# Reading a nanobody interface with Xylaria adenylate kinase

The target is adenylate kinase from Xylaria: MPSSEPETGKFAVIGVLGGPGSGKGTQCRLLAQMFKLEHISIGDVLREELKREGSAYAPIIEENMRAGTVGPKEITVAILKSHMLEASREGMDLFILDGFPRNLEQAQFFEETVAQIEFLIVLECPDAVLVDRLLPRERFDDNLENINKRIRTFRTTTSQVIDLFRMRGKVKTVNADNTIDVVHQQVVEILKSRQGGLKEAGRRETLE

The starting nanobody, numbered sequentially along its chain: EVQLVESGGGLVQAGGSLRLSCVASGIDVSSLFMAWYRQPPGNERDWVATISDDGTNYADSVKGRFTVSRDNAKNTLYLQMNSLEPEDTATYYCWDAFRNIWGQGTLVTVSS

Structure prediction before any mutation:
């Protein structure tokens, strides 16, 4: 048994959920520029793992993507935990998990094995608005069908996890049918209202 | 402290059967996401099969011939290999996905 297993219960963790096109990645990046926090995009770390030579996770992730399924919780959480531990060694203790948790199994397993999720920020946006935002970014013949599938997948997999956290009083809803600045202002206010403290990013300490 | 130990490899004729075992210590296999991989001589490790609470899954090359299972009382993962072919020759490894822990491997040689 490793004697140096990190005390993951000390991590402050916020999940950010929203349909494709809701702007969740943009908002998470803006927060990480403003405050001392680590932004981890689940999609990005899974794609990075697919490209990593010799990865034992990659064949399984690839199979899940081919089948259109959410990956096994053990794999997703293992990759997340690894990235969080790496950032922790560099002094990070507040984490924004962009696009996580995606279902109940991931949420429960993460909280059992890594850290409690303090709350979820949910970027709410009507489907029509999401489609309008996504269409200019897609250039393939069946792009609309793929967009609708991605939105449906989000709705069907994510609703149960949001309901669970709402029953716990741990959901902060943001109307994402607004400009980037208006949404950003709402999300900043949510973070500033936390009990756990919030530090400015080191960029402010050096200038301006 | 957590260890996975494979056994049951050996020499077998084409068309034959073999059952591999992976005994775990320091962890309980009953709810884990575990997998079998194999490394043919001179090649990279290939995924063979997975088992979890959600069920099992198999690489196309072994589907219908191999069966993964576990015996929670013995804390052991099994790979039943039937209708073996020379292309199945490899060192076989068990793997705990969450902890990213491997066994030492067991060699299977399938002769024609």
């Amino acid at each position: 048994m490793p004697s140096s297993e990190p005390e993951t219960g000390k991590f402050a963790v916020i999940g950010v959920l929203g349909g494709p096109g809701s702007g969740k990645g943009t908002q998470c990046r803006l927060l990480a520029q403003m405050f001392k926090l680590e932004h981890i995009s689940i999609g990005d770390v899974l794609r990075e793992e697919l490209k990593r030579e010799g990865s034992a996770y990659a064949p399984i992730i690839e199979e899940n993507m081919r089948a259109g399924t959410v990956g096994p919780k053990e794999i997703t959480v293992a990759i997340l935990k690894s990235h969080m531990l790496e950032a922790s060694r560099e002094g990070m203790d507040l984490f924004i998990l962009d696009g996580f948790p995606r279902n109940l199994e991931q949420a429960q397993f993460f909280e059992e094995t890594v850290a409690q999720i303090e709350f979820l920020i949910v970027l709410e946006c009507p489907d029509a608005v999401l489609v309008d935002r996504l269409l200019p970014r897609e250039r393939f013949d069946d792009n609309l069908e793929n967009i609708n599938k991605r939105i449906r997948t989000f709705r069907t997999t994510t609703s149960q996890v949001i309901d669970l956290f709402r029953m716990r009083g741990k959901v902060k809803t943001v109307n994402a049918d607004n400009t980037i600045d208006v949404v950003h202002q709402q999300v900043v206010e949510i973070l500033k209202s936390r009990q756990g403290g919030l530090k400015e990013a080191g960029r402010r300490e050096t200038l301006e | 402290e957590v260890q996975l130990v494979e056994s049951g490899g050996g020499l077998v004729q084409a068309g034959g059967s073999l059952r591999l075992s992976c005994v775990a210590s320091g962890i309980d296999v009953s709810s884990l996401f575990m997998a079998w991989y194999r490394q043919p001589p001179g090649n990279e490790r290939d995924w063979v099969a997975t088992i979890s609470d959600d069920g099992t899954n198999y690489a196309d090359s072994v589907k219908g011939r191999f069966t993964v299972s576990r015996d929670n009382a013995k804390n052991t993962l099994y790979l039943q290999m039937n209708s073996l072919e020379p292309e199945d020759t490899a060192t076989y490894y068990c793997w705990d996905a969450f902890r990213n822990i491997w066994g030492q491997g067991t060699l299977v040689t399938v002769s024609s």

Every structure and outcome here is a computed prediction, not an experimental measurement.

## The aromatic residues and their surroundings

Problem: Binder W95, in CDR3, rests against the target's A56, Y57 and I60, while binder N57, in CDR2, grazes the target's E63. What do W95Y and N57V do?

Solution: Predicted affinity falls sharply, and no reliable pose emerges. Tyrosine may cover this patch less well than tryptophan's larger ring system, though N57V could contribute. The starting design stays.

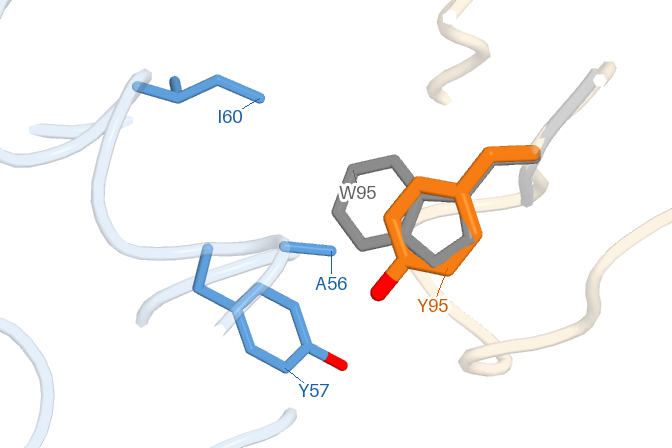
W95Y laid onto the earlier pose by target A56, Y57 and I60, with the old side chain gray, the new orange and the target blue. The close-ups each come from a single predicted structure, whose polar contacts are dashed; only those that persist from model to model count as bonds in the text.

Problem: Binder D28 (CDR1) and R99 (CDR3) have no lasting target contact, and binder N57 only brushes E63. How do D28T, N57T and R99L fare?

Solution: Predicted binding is essentially unchanged. None of the new residues engages the target, suggesting tolerant positions. The swaps are not kept.

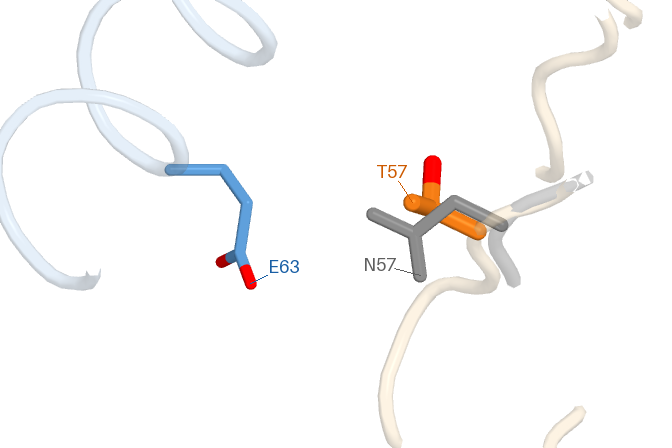
N57T beside target E63.

Problem: Binder F33, in CDR1, lies against the target's I60, P72, E74 and I75. Binder F98, in CDR3, meets E74, V77, A78, F109 and T113. What follows from F33L and F98G?

Solution: The pair is computed to be highly unfavorable, with no dependable pose, and is dropped. Removing both rings probably strips away much of the hydrophobic contact.

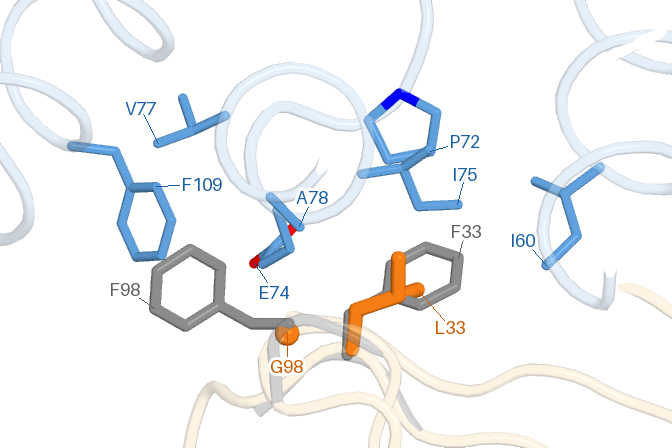
F98G and F33L laid onto the earlier pose, near target I60, P72, I75, A78 and F109.

Problem: Neither D28 nor L32 in the binder's CDR1 holds a contact with the target. What about D28T with L32S?

Solution: Predicted affinity rises, making this the best design so far. Both positions remain out of contact, but binder N100 now leans on the target's Y57. An indirect shift in the loops is possible; the contacts give no clear explanation.

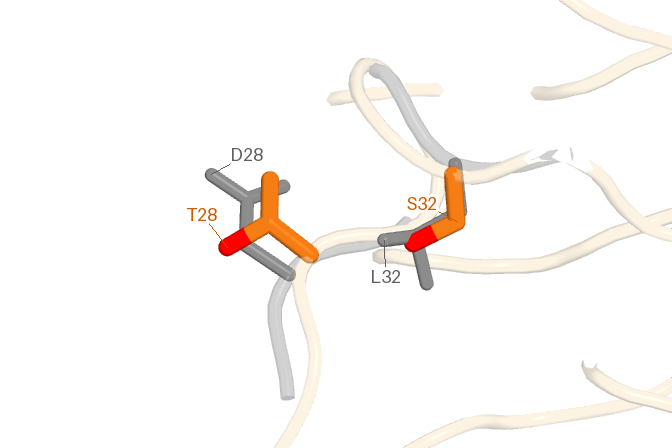
L32S and D28T, with no target residue near enough to draw.

## CDR3 and the target's Y57

Problem: Binder A97 hydrogen-bonds through its backbone to the target's Y57, and F98 spans the patch around A78 and F109. What happens with A97I and F98L?

Solution: Predicted binding is greatly reduced, and the pose is uncertain. Branched isoleucine may crowd the backbone bond while leucine covers less surface. Neither is kept.

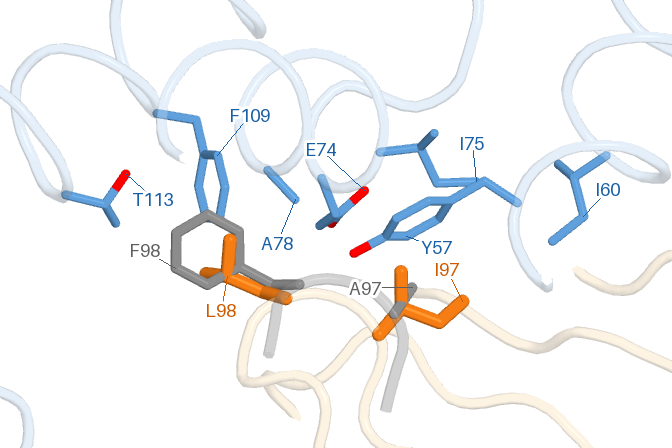
F98L and A97I near target Y57, I75, A78 and F109.

Problem: Binder F33 sits on the patch around the target's I60 and I75, and A97 bonds to its Y57. How do F33R and A97S compare?

Solution: Predicted affinity drops steeply, so both are discarded. The binder adopts a different pose, with R33 forming a salt bridge to the target's D163 and S97 hydrogen-bonding to D163 and R166. Arginine's charge probably suits the original, largely nonpolar patch poorly.

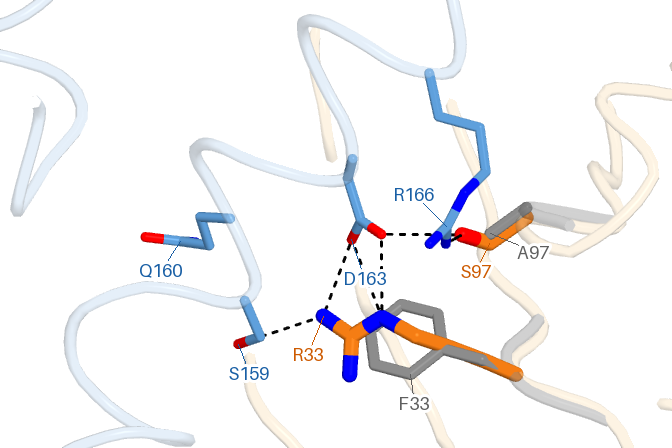
F33R and A97S by target S159, Q160, D163 and R166, with the old binder laid onto the new pose.

Problem: Binder S31 skims the target's E74, binder N57 currently has no stable contact, and N100 touches the target's Y57. What do S31N, N57K and N100H bring?

Solution: Predicted binding is improved, and all three carry forward. N31 still skims E74, H100 stays on Y57, and K57 lightly reaches the target's E63 and N64. Lysine near glutamate may help electrostatically, but no swap is isolated.

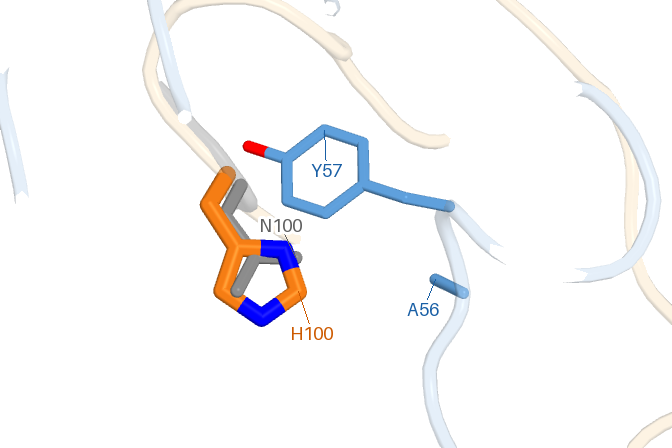
N100H beside target A56 and Y57.

Problem: Binder W95 covers the target's A56, Y57 and I60, and H100 also touches Y57. What is the effect of W95Y with H100F?

Solution: The variant is computed to be strongly unfavorable, lacks a trustworthy pose and is set aside. W95Y has now accompanied this result with different partners, casting suspicion on the smaller ring.

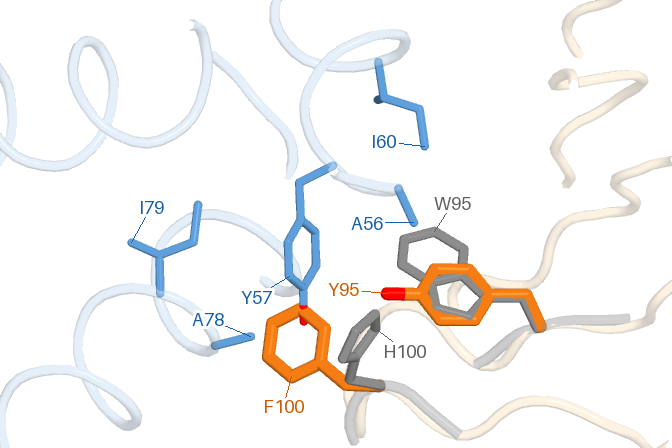
H100F and W95Y laid onto the earlier pose, near target A56, Y57 and I60.

## The A78 and F109 patch

Problem: Binder K57 grazes the target's E63 and N64, A97 bonds to its Y57, and F98 covers A78 and F109. Where do K57Y, A97L and F98Y lead?

Solution: Predicted affinity falls a long way, with no convincing pose, and the swaps are dropped. Crowding by leucine at 97 is plausible, though the causes cannot be separated.

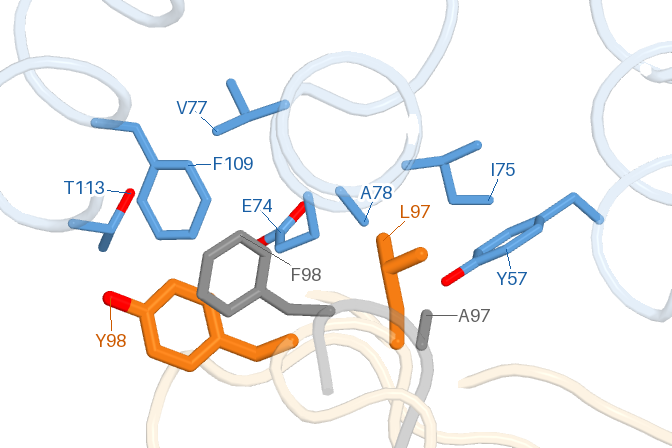
F98Y and A97L laid onto the earlier pose, near target Y57, I75, A78 and F109.

Problem: Binder T50, in CDR2, contacts the target's I60, while F98 lies across the helical surface from E74 to A78 and reaches F109. What do T50E and F98G change?

Solution: Predicted binding is much reduced, and neither is kept. E50 only grazes I60, and G98 brushes the target's Y57, E74 and A78. Binder W47 gains contact with I60 and binder D53 forms a salt bridge to K73, but these apparently cannot offset the missing ring and a charge beside I60.

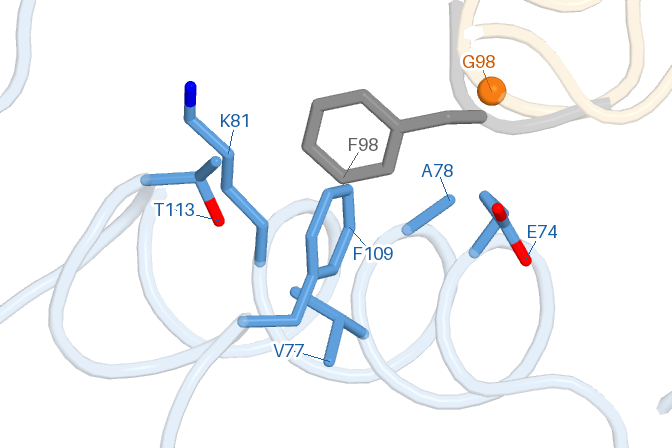
F98G facing target E74, V77, A78, K81, F109 and T113.

Problem: Binder F98 touches the target's E74, V77, A78, F109 and T113, whereas R99 makes no lasting contact. How does F98L with R99Y do?

Solution: A large fall in predicted affinity rules this pair out. L98 retains only A78 and F109, and Y99 finds no partner. Hydrophobicity alone seems insufficient at 98, where a ring has greater reach.

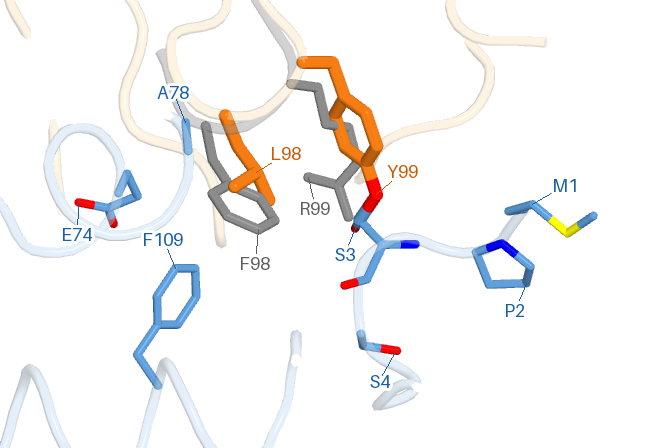
F98L and R99Y near target E74, A78, F109 and residues M1 to S4.

Problem: Binder F33 contacts the target's I60 and I75, A97 bonds to its Y57, and F98 meets F109. What results from F33S, A97W and F98V?

Solution: The combination is computed to be very unfavorable, has no settled pose and is discarded. A new ring at 97 apparently cannot replace those on either side of it at the interface.

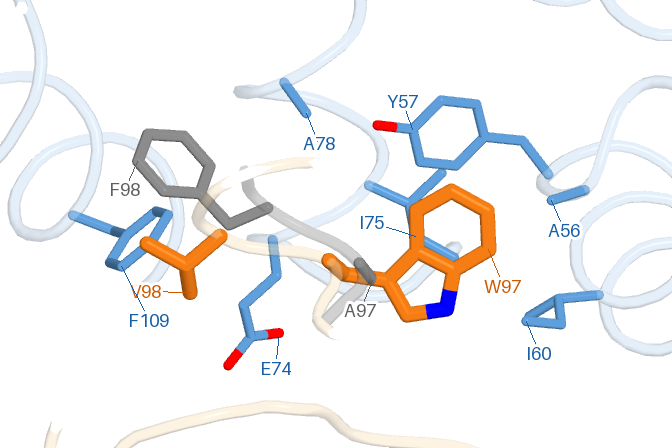
F98V and A97W laid onto the earlier pose, near target Y57, I60, I75 and F109.

## Around I60 and I75

Problem: Binder A97 makes its backbone bond to the target's Y57, and R99 remains unengaged. What about A97V and R99N?

Solution: Predicted affinity falls, and the pair is not kept. V97 preserves the bond and presses against the target's Y57 and I75, while N99 stays free. Binder K57 gains a hydrogen bond to N64, but F33 loses I75. Valine may be competing with F33 for space.

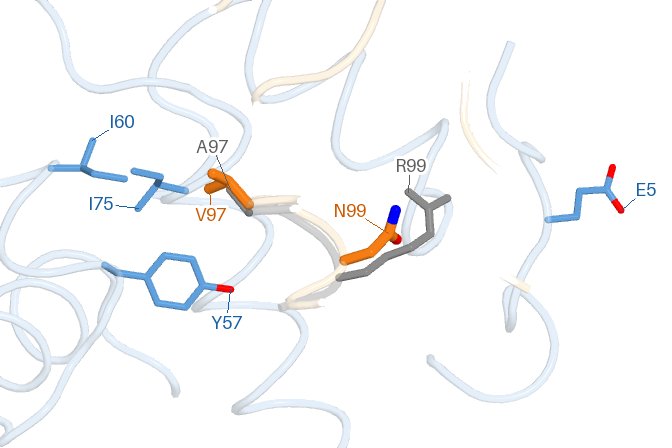
A97V and R99N near target E5, Y57, I60 and I75.

Problem: Binder T50 rests on the target's I60, and H100 on its Y57. What do T50N and the reversal H100N do?

Solution: Predicted binding is improved, giving a new best design so far. N50 only brushes I60, N100 holds Y57, and binder A97 gains contact with I75. CDR3 may be settling more snugly.

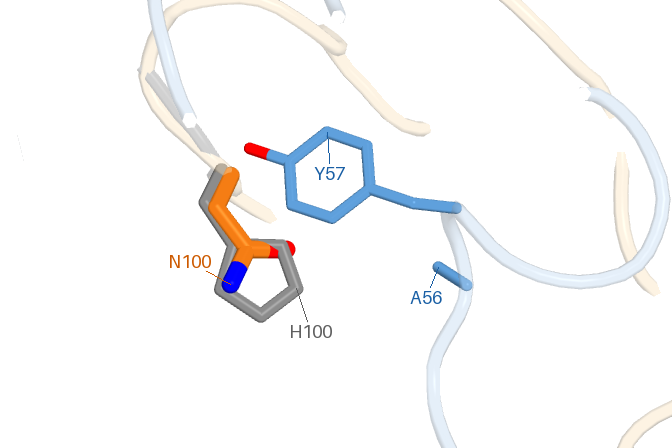
H100N beside target A56 and Y57.

Problem: Binder V29, in CDR1, has no persistent contact, and N50 lightly touches the target's I60. How do V29I and N50T fare?

Solution: This pair is computed to be unfavorable and is dropped. I29 stays unengaged, T50 grazes I60, and binder A97 loses I75. That hints that asparagine at 50 helps seat CDR3, although V29I clouds the comparison.

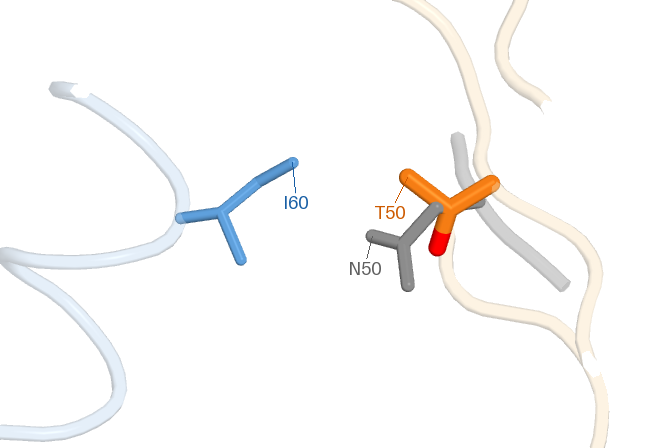
N50T beside target I60.

## The A56 edge

Problem: Binder W95 covers the target's A56, Y57 and I60, F98 spans the F109 patch, and N100 touches Y57. What comes of W95L, F98Y and N100M?

Solution: Predicted binding is severely reduced, so none is kept. Y98 preserves phenylalanine's contacts and adds hydrogen bonds to the target's K81 and T113. M100 touches A56 and Y57, and binder W47 reaches I60. However, L95 disengages and A97 loses I75, making tryptophan's removal the likeliest cause.

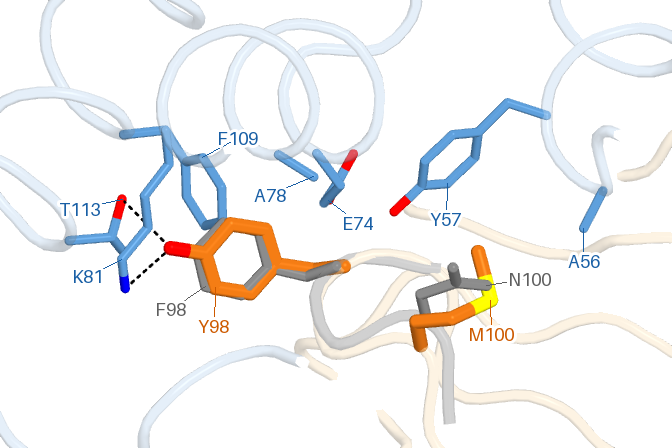
F98Y and N100M near target A56, Y57, K81, F109 and T113.

Problem: Binder N100 leans on the target's Y57, while neighboring I101 has no regular contact. What do N100Y and I101S do?

Solution: Predicted affinity holds about level, and the swaps are not adopted. Y100 lies against the target's A56 and Y57 and hydrogen-bonds to R52 and the A56 backbone; S101 stays free. The contacts do not explain why these additions bring no gain.

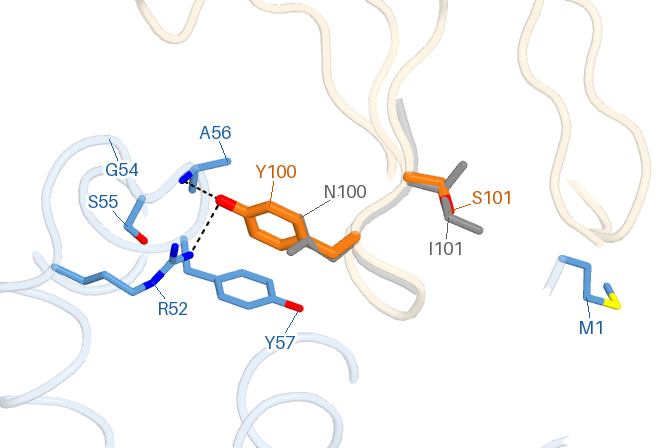
N100Y and I101S near target R52, A56 and Y57.

## What the target wants

The best design overall carries D28T, S31N, L32S, T50N and N57K. Its predicted binding is greatly improved over the start, with a confidently modelled interface.

Final sequence: EVQLVESGGGLVQAGGSLRLSCVASGITVSNSFMAWYRQPPGNERDWVANISDDGTKYADSVKGRFTVSRDNAKNTLYLQMNSLEPEDTATYYCWDAFRNIWGQGTLVTVSS

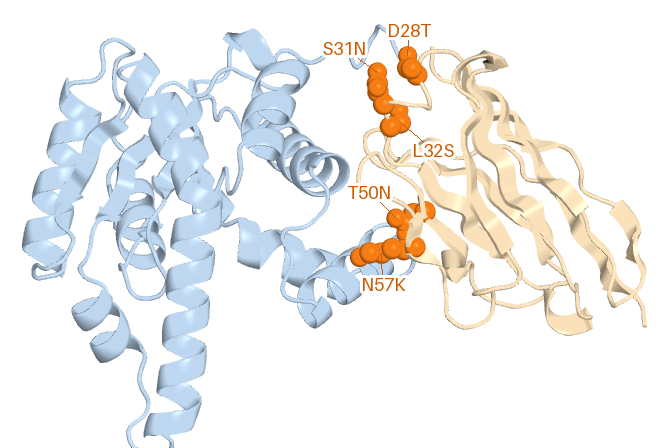
The final complex, with the target pale blue, the binder pale orange and side chains that differ from the start as orange spheres.

The predictions favor large aromatic side chains on the binder: W95 against the target's A56, Y57 and I60, F33 against I60, P72, E74 and I75, and F98 across E74, V77, A78, F109 and T113. Every variant replacing one of these fares far worse in the models, though always alongside other swaps. Small A97 is favored between them, bonding through its backbone to the target's Y57 and touching I75. Binder framework residues Y37 and W102 contact the target's A56, and W47 its P59; none was varied.

The predicted gains come from swaps around this core, including small polar residues in CDR1, asparagine at 50 and lysine at 57. Binder position 100 accepts asparagine, histidine or tyrosine. The predictions argue against shrinking the core rings, enlarging 97, placing charge at 33 or 50, and assuming that extra hydrogen bonds will make up for lost hydrophobic contact.